The target was a gamma-butyrobetaine hydroxylase-like N-terminal domain-containing protein from Pseudomonadota.

Target sequence: MISPTEIVLDHPARTLTLSWPDGHTQRIGYAQLRVDCPCAECRKIRLDGGRVDARPDLTLDSLEAAGYGIRAVFGDGHARGIYPWPYLADMTARP

Starting nanobody, numbered sequentially along the chain: EVQLVESGGGLVQAGGSLRLSCVASGIIDDNSAIAWYRQPPGNERDWVATIYRSWTKYADSVKGRFTVSRDNAKNTLYLQMNSLEPEDTATYYCWDIFDEIWGQGTLVTVSS

A model of the two together, with the target as the first chain:
């Protein structure tokens, strides 16, 4: 069962850093987190061939931890995204 | 829109077992993230368990007693509940995390 051991926010850099039990760290930009939001609205955009838009300077207003993942509230008002730990672990940067 | 329907609740004595089912009207596959929650009488909903792909996670209060599983061919998730205690009395809900859809709930009553 994989859950991070630590989550650190760097608001000036607009990044989220996850520390995993195997010792590796994973850095995710707030914009990338928004682009890869797994909610139904965002998934439909991607399935229809579109792209979820996220500004490079997007803020993260809050991050609510649950036992299985996080809910992210972004500065653009989008708050539907709940990210299970393995979903976060599998995220990769996208151009 | 997917609909979720729970079943399998009922009255059981402490130490007993029940298996709950959550049947989806749409397709459930490995890319679905489904959680079980429970709402004890007069209380808020508490997280119980989550399944996503092969990954599962349990609340500490149920770890070792409850098992979540998925049968994609039947569009069904299961919650196997063993060694039930009176504190497990609640309405149990399944919840599609990504689609944000709740089921109607199924009542489990554990008598001492």
């Amino acid at each position: 069962m994989i859950s991070p051991t630590e989550i650190v926010l760097d608001h000036p850099a607009r990044t989220l850093t996850l520390s995993w039990p195997d010792g590796h760290t994973q850095r995710i930009g707030y914009a990338q987190l928004r682009v890869d939001c797994p909610c139904a609205e965002c998934r439909k955009i991607r399935l229809d061939g579109g792209r979820v838009d996220a500004r490079p300077d997007l803020t993260l207003d809050s991050l609510e931890a649950a036992g299985y993942g996080i809910r992210a509230v972004f500065g653009d008002g989008h708050a539907r995204g709940i990210y299970p730990w393995p979903y976060l672990a599998d995220m990769t940067a996208r151009p | 829109e997917v609909q979720l329907v729970e079943s399998g609740g009922g009255l059981v004595q402490a130490g007993g077992s029940l298996r709950l089912s959550c049947v989806a009207s749409g397709i459930i596959d490995d890319n679905s993230a489904i959680a079980w929650y429970r709402q004890p009488p007069g209380n808020e909903r508490d997280w119980v368990a989550t399944i996503y792909r092969s990954w599962t996670k349990y609340a500490d209060s149920v770890k070792g007693r409850f098992t979540v599983s998925r049968d994609n061919a039947k569009n069904t998730l299961y919650l196997q509940m063993n060694s039930l205690e009176p504190e497990d009395t609640a309405t149990y809900y399944c919840w599609d995390i990504f689609d944000e859809i709740w089921g109607q709930g199924t009542l489990v009553t554990v008598s001492s």

Every structure and outcome here came from computation, so each verdict is a prediction and none an assay result.

When Asn31→Asp/Lys57→Val/Trp95→Met was introduced into the binder, what we saw was tighter predicted binding. In CDR2, Lys57 had rested against target Gly67, whereas valine packed on target Met1 and Tyr68, plausibly a better match for those hydrophobic side chains. In CDR3, Met95 gave up the tryptophan's contact with target Ile82 and only grazed Tyr68, while position 31 in CDR1 made no steady contact either way. Binder Ala35 and Tyr52 gained packing on target Tyr68 and Pro84, respectively, although binder Glu100 lost its salt bridge to target Arg80. No single replacement could take the credit, and all three went forward as the current lead.

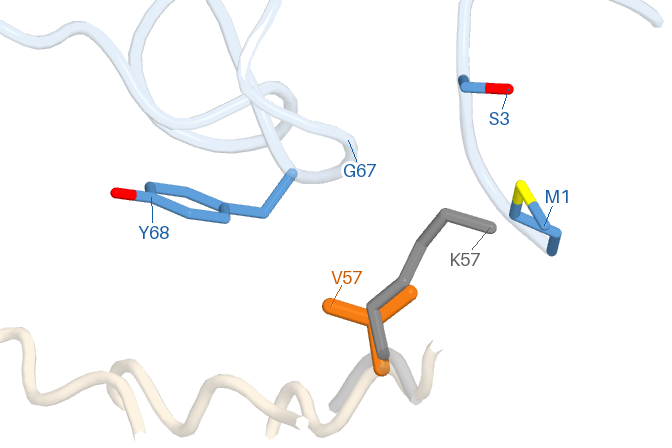
Lys57→Val near target Met1, Gly67 and Tyr68, with the old side chain gray, the new one orange and target residues blue. The close-ups each come from a single predicted structure, whose polar contacts are dashed; a bond that most other predictions lack is treated as absent in the text.

It seemed that Trp55→Leu/Ile97→Asn/Phe98→Lys left predicted affinity far lower. Binder Trp55 had covered target Tyr68, Trp85 and Pro86, Ile97 had packed on target Tyr68 and Ile82, and Phe98 had lain against target Pro38, Arg43 and Pro84. The variant could not be placed reliably, probably because shrinking one of these hydrophobic side chains and making the others polar removed too much packing. It was set aside.

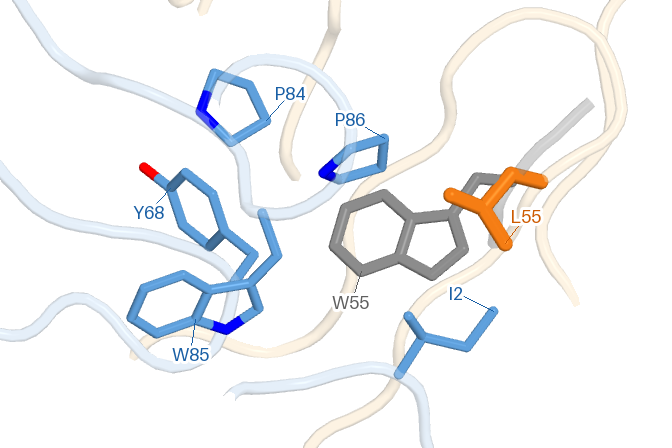
Trp55→Leu laid onto the earlier pose, near target Tyr68, Trp85 and Pro86.

Ser32→Thr/Tyr58→Val, in CDR1 and CDR2 of the binder, was predicted to favor binding. Neither position touched the target steadily before or after, and binder Val57 lost its packing on target Tyr68, so the contacts did not explain the gain. Both new side chains are β-branched and might have influenced the local backbone. This variant became the current lead.

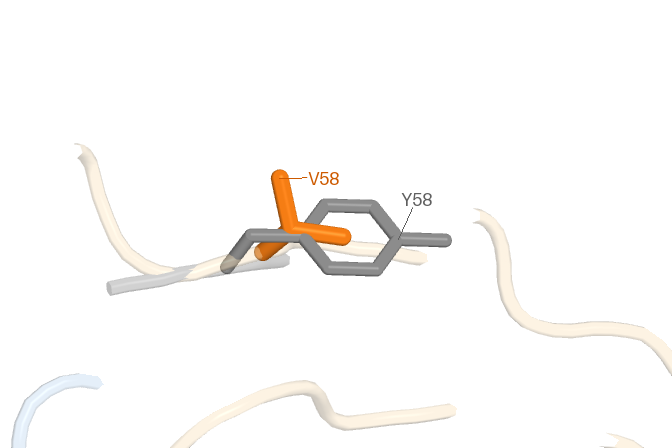
Tyr58→Val, with no target residue close enough to be drawn.

With Thr50→Asp/Tyr52→Trp, the modelled association deteriorated sharply. Both positions lie in CDR2, where Thr50 had packed on target Tyr68, and Tyr52 on target Pro84, Pro86 and Tyr87. No dependable pose emerged. A carboxylate is costly to bury against an aromatic ring, and tryptophan may have been too broad for the tyrosine's place. The current lead stayed.

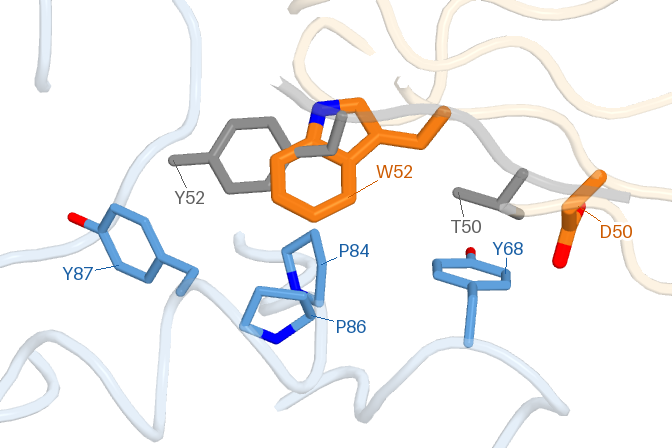
Thr50→Asp/Tyr52→Trp with target Tyr68, Pro84, Pro86 and Tyr87.

The predicted verdict on Asp31→Pro/Thr50→Ile/Met95→Leu was greatly reduced binding. In the current lead, binder Asp31 formed a salt bridge with target Arg43, which proline exchanged for a backbone hydrogen bond. Ile50 still packed on target Tyr68, but Leu95 lost the methionine's light touch there. The pose shifted, pulling binder Ala35 and Trp55 off Tyr68 and binder Tyr52 off target Pro84. New contacts, including a hydrogen bond from Tyr52 to target Asp90, apparently did not compensate, and the variant was dropped.

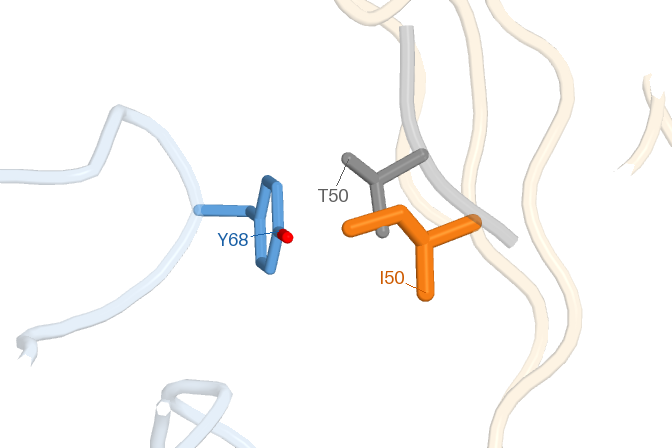
Thr50→Ile beside target Tyr68.

For Ala35→Gly/Met95→Val/Phe98→Asn, the predicted call was much weaker binding. Binder positions 35 and 95 both lost touch with target Tyr68, and framework Tyr37 lost its hydrogen bond to that residue. Phe98 had packed on target Pro38 and Pro84 and made a backbone-to-backbone hydrogen bond with target Ala40, whereas asparagine merely brushed its neighbors. These smaller side chains probably left two parts of the interface underpacked, and none was kept.

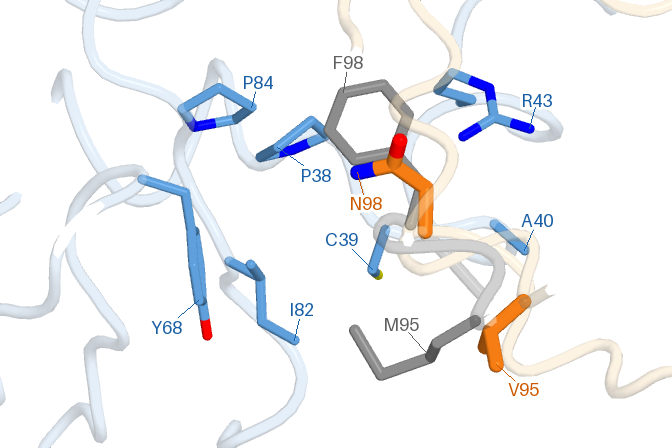
Met95→Val/Phe98→Asn with target Pro38, Ala40, Tyr68 and Pro84.

Introducing Thr50→Tyr/Trp55→Met/Met95→Trp gave far looser predicted binding. Binder Tyr50 reached beyond target Tyr68 to Pro84 and Pro86, but Met55 retained only Pro86 of the tryptophan's three partners. Trp95, like the methionine, hardly met target Tyr68. Binder Asp99 left target Ala40 for a salt bridge with Arg43, and binder Glu100 switched from target Arg71 to Arg80. The extra reach at position 50 seemed a poor trade for the broad indole at 55, and the current lead stood.

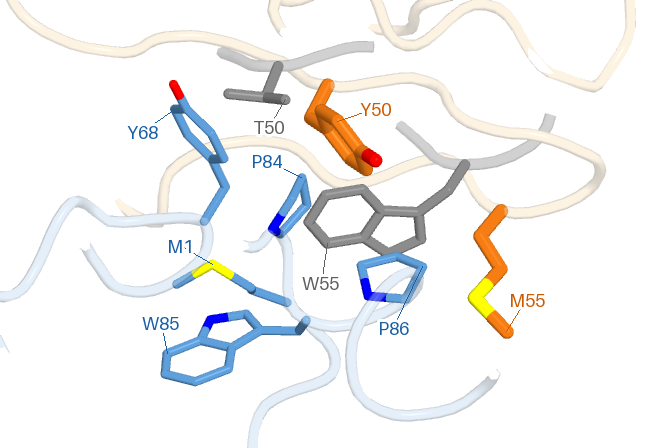
Thr50→Tyr/Trp55→Met with target Tyr68, Pro84, Trp85 and Pro86.

Ala35→Ile/Glu100→Asp appeared to leave computed affinity much lower. Binder Ile35 packed on target Tyr68 as alanine had, gaining no new partner for its bulk. Asp100, a methylene shorter than glutamate, lost the salt bridge to target Arg71 and only skimmed Arg80. Crowding at one site or insufficient reach at the other could have been responsible, and neither replacement went forward.

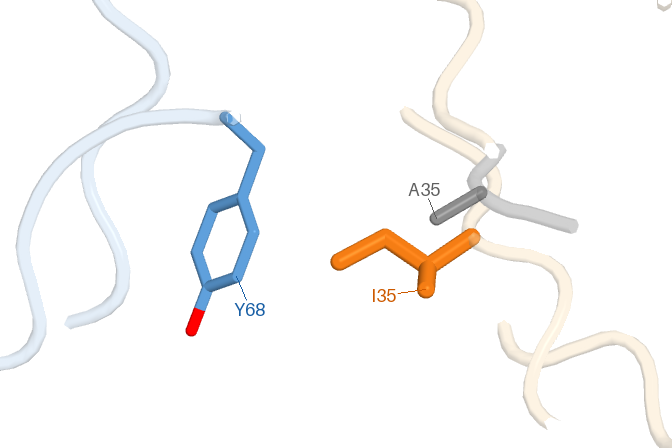
Ala35→Ile beside target Tyr68.

Asp31→Glu/Phe98→Tyr/Asp99→Met was predicted to disfavor binding. Binder Tyr98 preserved the packing on target Pro38 and Pro84 and the backbone bond to Ala40, while Met99 lay against target Ala40 as aspartate had. The clearest change was at binder position 31, where glutamate kept the charge but lost the salt bridge to target Arg43, suggesting that geometry mattered too. The variant was not retained.

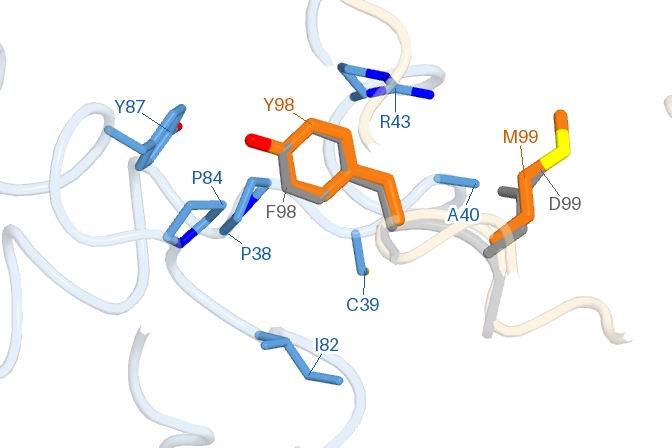
Phe98→Tyr/Asp99→Met with target Pro38, Ala40, Arg43 and Pro84.

With Trp55→Phe/Phe98→Val, the predicted association fell off steeply, and the pose moved. Binder Phe55 sat on target Pro84, Pro86 and Tyr87, away from Tyr68 and Trp85. Val98 abandoned target Pro38, Ala40 and Pro84 for Arg80, Ile82 and a backbone hydrogen bond to Arg71. Binder Ala35 and Tyr37 both lost target Tyr68. The two original rings may have held the binder in register, and the current lead kept them.

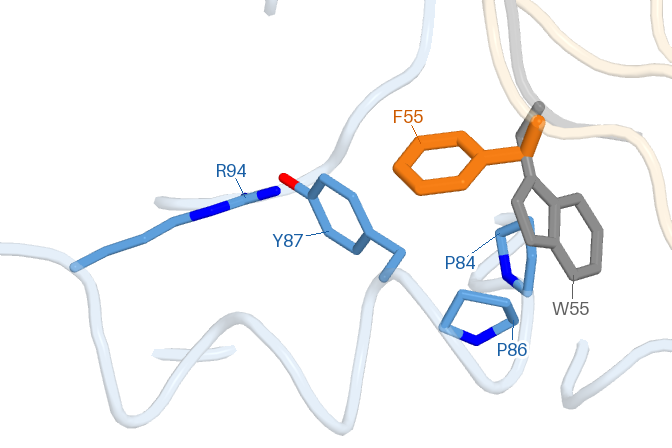
Trp55→Phe with the old binder laid onto the new pose, near target Pro84, Pro86 and Tyr87.

The computed verdict on Ala35→Leu/Ile97→Val was far poorer binding. Binder Leu35 still packed on target Tyr68, but Val97 kept only target Ile82, where isoleucine had spanned both. Binder Tyr37 lost its hydrogen bond to Tyr68, although binder Asp99 gained a salt bridge to target Arg43. Adding bulk on one side of the target tyrosine and trimming it on another probably disturbed its fit. The variant was set aside.

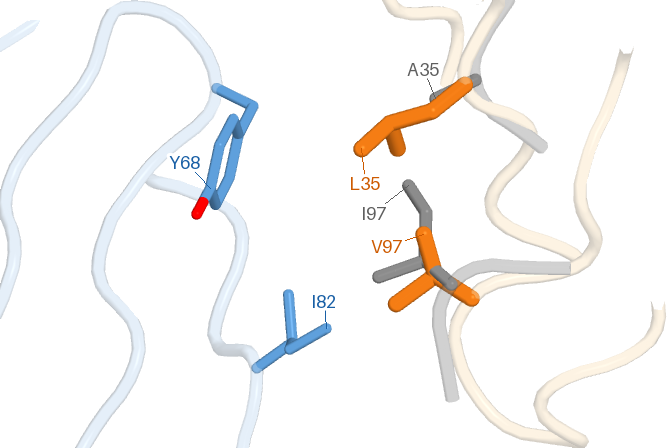
Ala35→Leu/Ile97→Val with target Tyr68 and Ile82.

Val57→Ile/Phe98→Tyr drew a prediction of greatly reduced binding. Binder Ile57 packed on target Met1, where valine had only grazed Tyr68. Tyr98 kept target Pro38 and the backbone bond to Ala40, but traded Pro84 for Cys39 and Arg43. Tyrosine had retained Pro84 in an earlier variant, so its hydroxyl did not necessarily force that exchange. The contacts hardly explained so large a drop, and the current lead stayed.

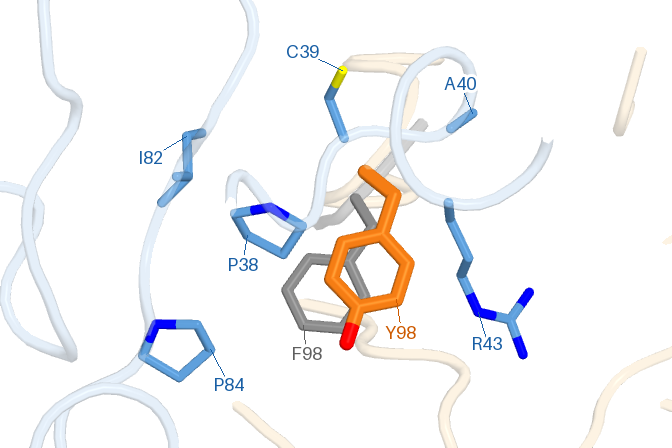
Phe98→Tyr with target Pro38, Cys39, Ala40, Arg43 and Pro84.

When Val57→Lys/Glu100→Asp was introduced, the modelled binding loosened. The restored binder lysine made only glancing contacts with target Met1, Ser3, Gly67 and Trp85, none of which offered an acidic side chain. Binder Asp100 again lost the bridge to target Arg71, this time with no steady contact at all, consistent with a need for glutamate's length. Neither was adopted.

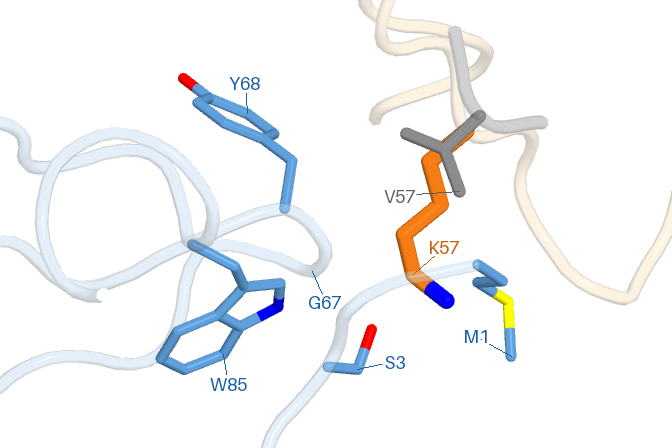
Val57→Lys with target Met1, Ser3, Gly67, Tyr68 and Trp85.

It seemed that Tyr52→Lys/Phe98→Trp left expected affinity far lower. The two original binder rings had flanked target Pro84, with Tyr52 also on target Pro86 and Tyr87, and Phe98 on target Pro38. The variant found no convincing placement. Lysine lacks the flat face that packs well on proline, and tryptophan may have overfilled the site at 98. The current lead was unchanged.

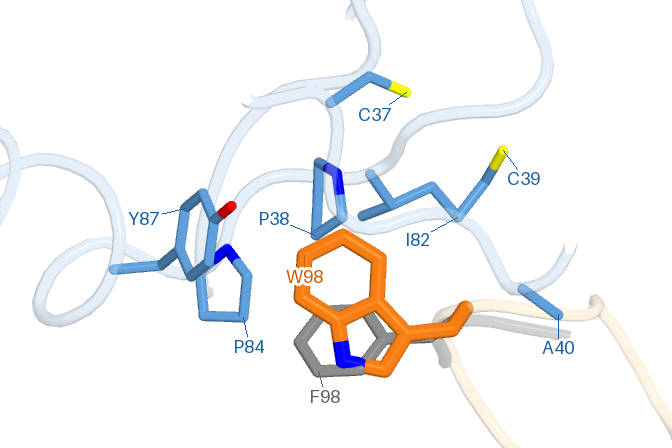
Phe98→Trp laid onto the earlier pose, near target Pro38, Ala40 and Pro84.

Thr50→Trp/Trp55→Arg, within CDR2, was predicted to disfavor binding strongly. Both original side chains had packed on target Tyr68, and with the pose now uncertain, no new contacts could be read. Tryptophan probably crowded the threonine's place, while arginine brought charge to the largely nonpolar surface of target Trp85 and Pro86. The variant was discarded.

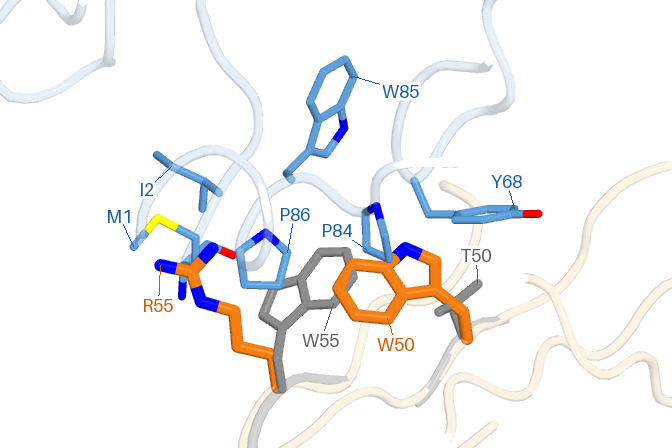
Thr50→Trp/Trp55→Arg laid onto the earlier pose, near target Tyr68, Trp85 and Pro86.

With Thr50→Asn/Ile97→Val/Phe98→Leu, the computed association deteriorated severely, leaving no trustworthy pose. Binder Thr50 and Ile97 had both lain against target Tyr68, and Phe98 against target Pro38 and Pro84. Valine and leucine are still hydrophobic, so shape may have mattered in CDR3, although the polar amide at position 50 could equally have been to blame. None went forward.

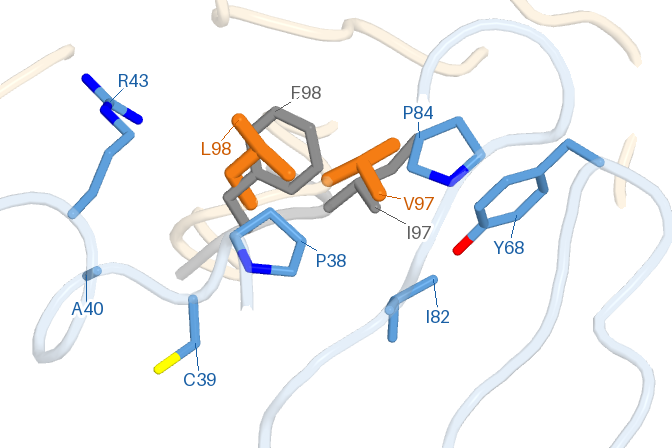
Ile97→Val/Phe98→Leu with target Pro38, Tyr68, Ile82 and Pro84.

The verdict on Trp55→Phe/Asp99→Ile was much reduced predicted binding. Binder Phe55 packed on target Met1 and Pro86 but again missed Tyr68 and Trp85, and Ile99 scarcely reached target Ala40, on which aspartate had packed. A single ring seemed too small to span the tryptophan's site, though the second replacement prevented a firm attribution. The current lead stood.

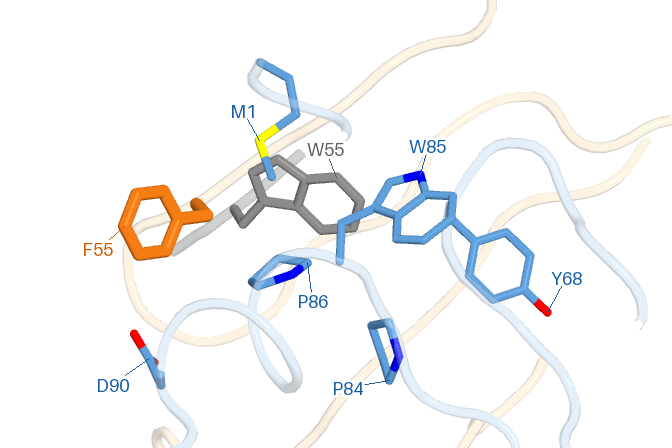
Trp55→Phe with target Met1, Tyr68, Trp85 and Pro86.

For Asp31→Gln/Tyr52→Val, the predicted call was far weaker binding. Neutral binder Gln31 could not form the salt bridge and only brushed target Arg43. Val52 held target Pro84 and Pro86 but fell short of Tyr87. Losing both a charge pair and an aromatic contact plausibly accounted for the decline, and the variant was dropped.

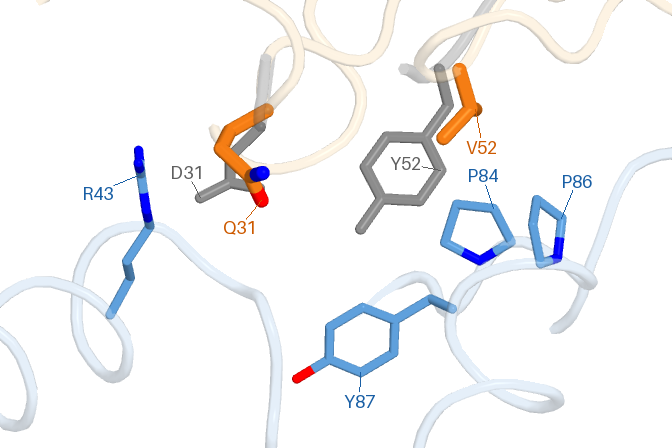
Asp31→Gln/Tyr52→Val with target Arg43, Pro84, Pro86 and Tyr87.

Introducing Thr50→His/Asp99→Tyr gave much looser modelled binding. Binder Thr50 had packed on target Tyr68, and Asp99 on target Ala40, but the variant could not be positioned with confidence. Either ring may have been too bulky, and tyrosine also removed a negative charge near target Arg43. The current lead remained.

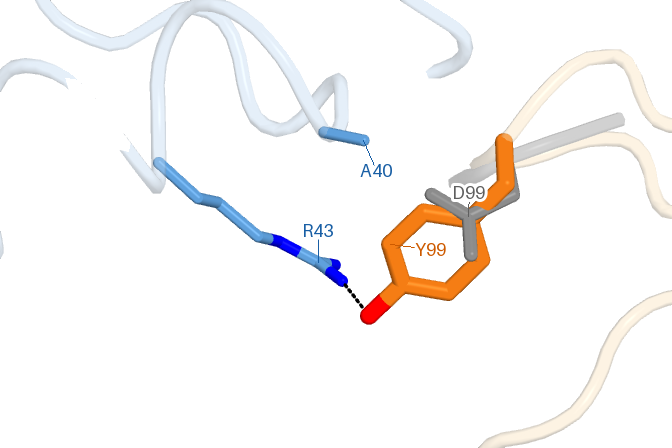
Asp99→Tyr with target Ala40 and Arg43.

The best design overall carried Asn31→Asp/Ser32→Thr/Lys57→Val/Tyr58→Val/Trp95→Met. It was predicted to bind far better than the starting nanobody, with moderate confidence in the modelled interface.

Final sequence: EVQLVESGGGLVQAGGSLRLSCVASGIIDDDTAIAWYRQPPGNERDWVATIYRSWTVVADSVKGRFTVSRDNAKNTLYLQMNSLEPEDTATYYCMDIFDEIWGQGTLVTVSS

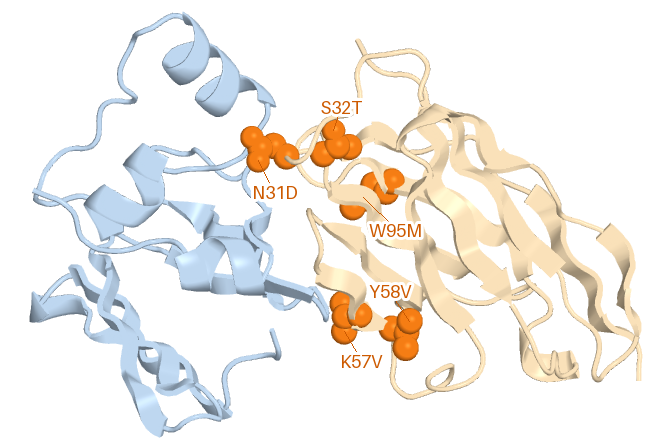
The whole final complex, with the target pale blue, the binder pale orange and the side chains that differ from the start as orange spheres.

Taken together, the predictions favored a close fit around target Tyr68, with small side chains at binder Ala35 and Thr50, packing from Trp47 and Ile97, and a hydrogen bond from Tyr37. They also favored three binder aromatics against the target's prolines: Tyr52 on Pro84, Pro86 and Tyr87, Trp55 on Tyr68, Trp85 and Pro86, and Phe98 on Pro38 and Pro84, with its backbone bonded to Ala40. Around this core, the preferred design matched charges, pairing binder Asp29 and Asp31 with target Arg43, binder Glu100 with target Arg71, and binder Arg53 with target Asp90, while binder Asp99 rested on target Ala40.

The predicted gains came with replacements at the margins of this interface, and the core was best left intact. The predictions argued against bulk at binder positions 35 and 50, charge on the hydrophobic patch, and shortening Ile97 or Glu100. They also disfavored even conservative substitutes for Asp31 or the three aromatics. Because every variant combined replacements, these preferences remained inferences about individual positions.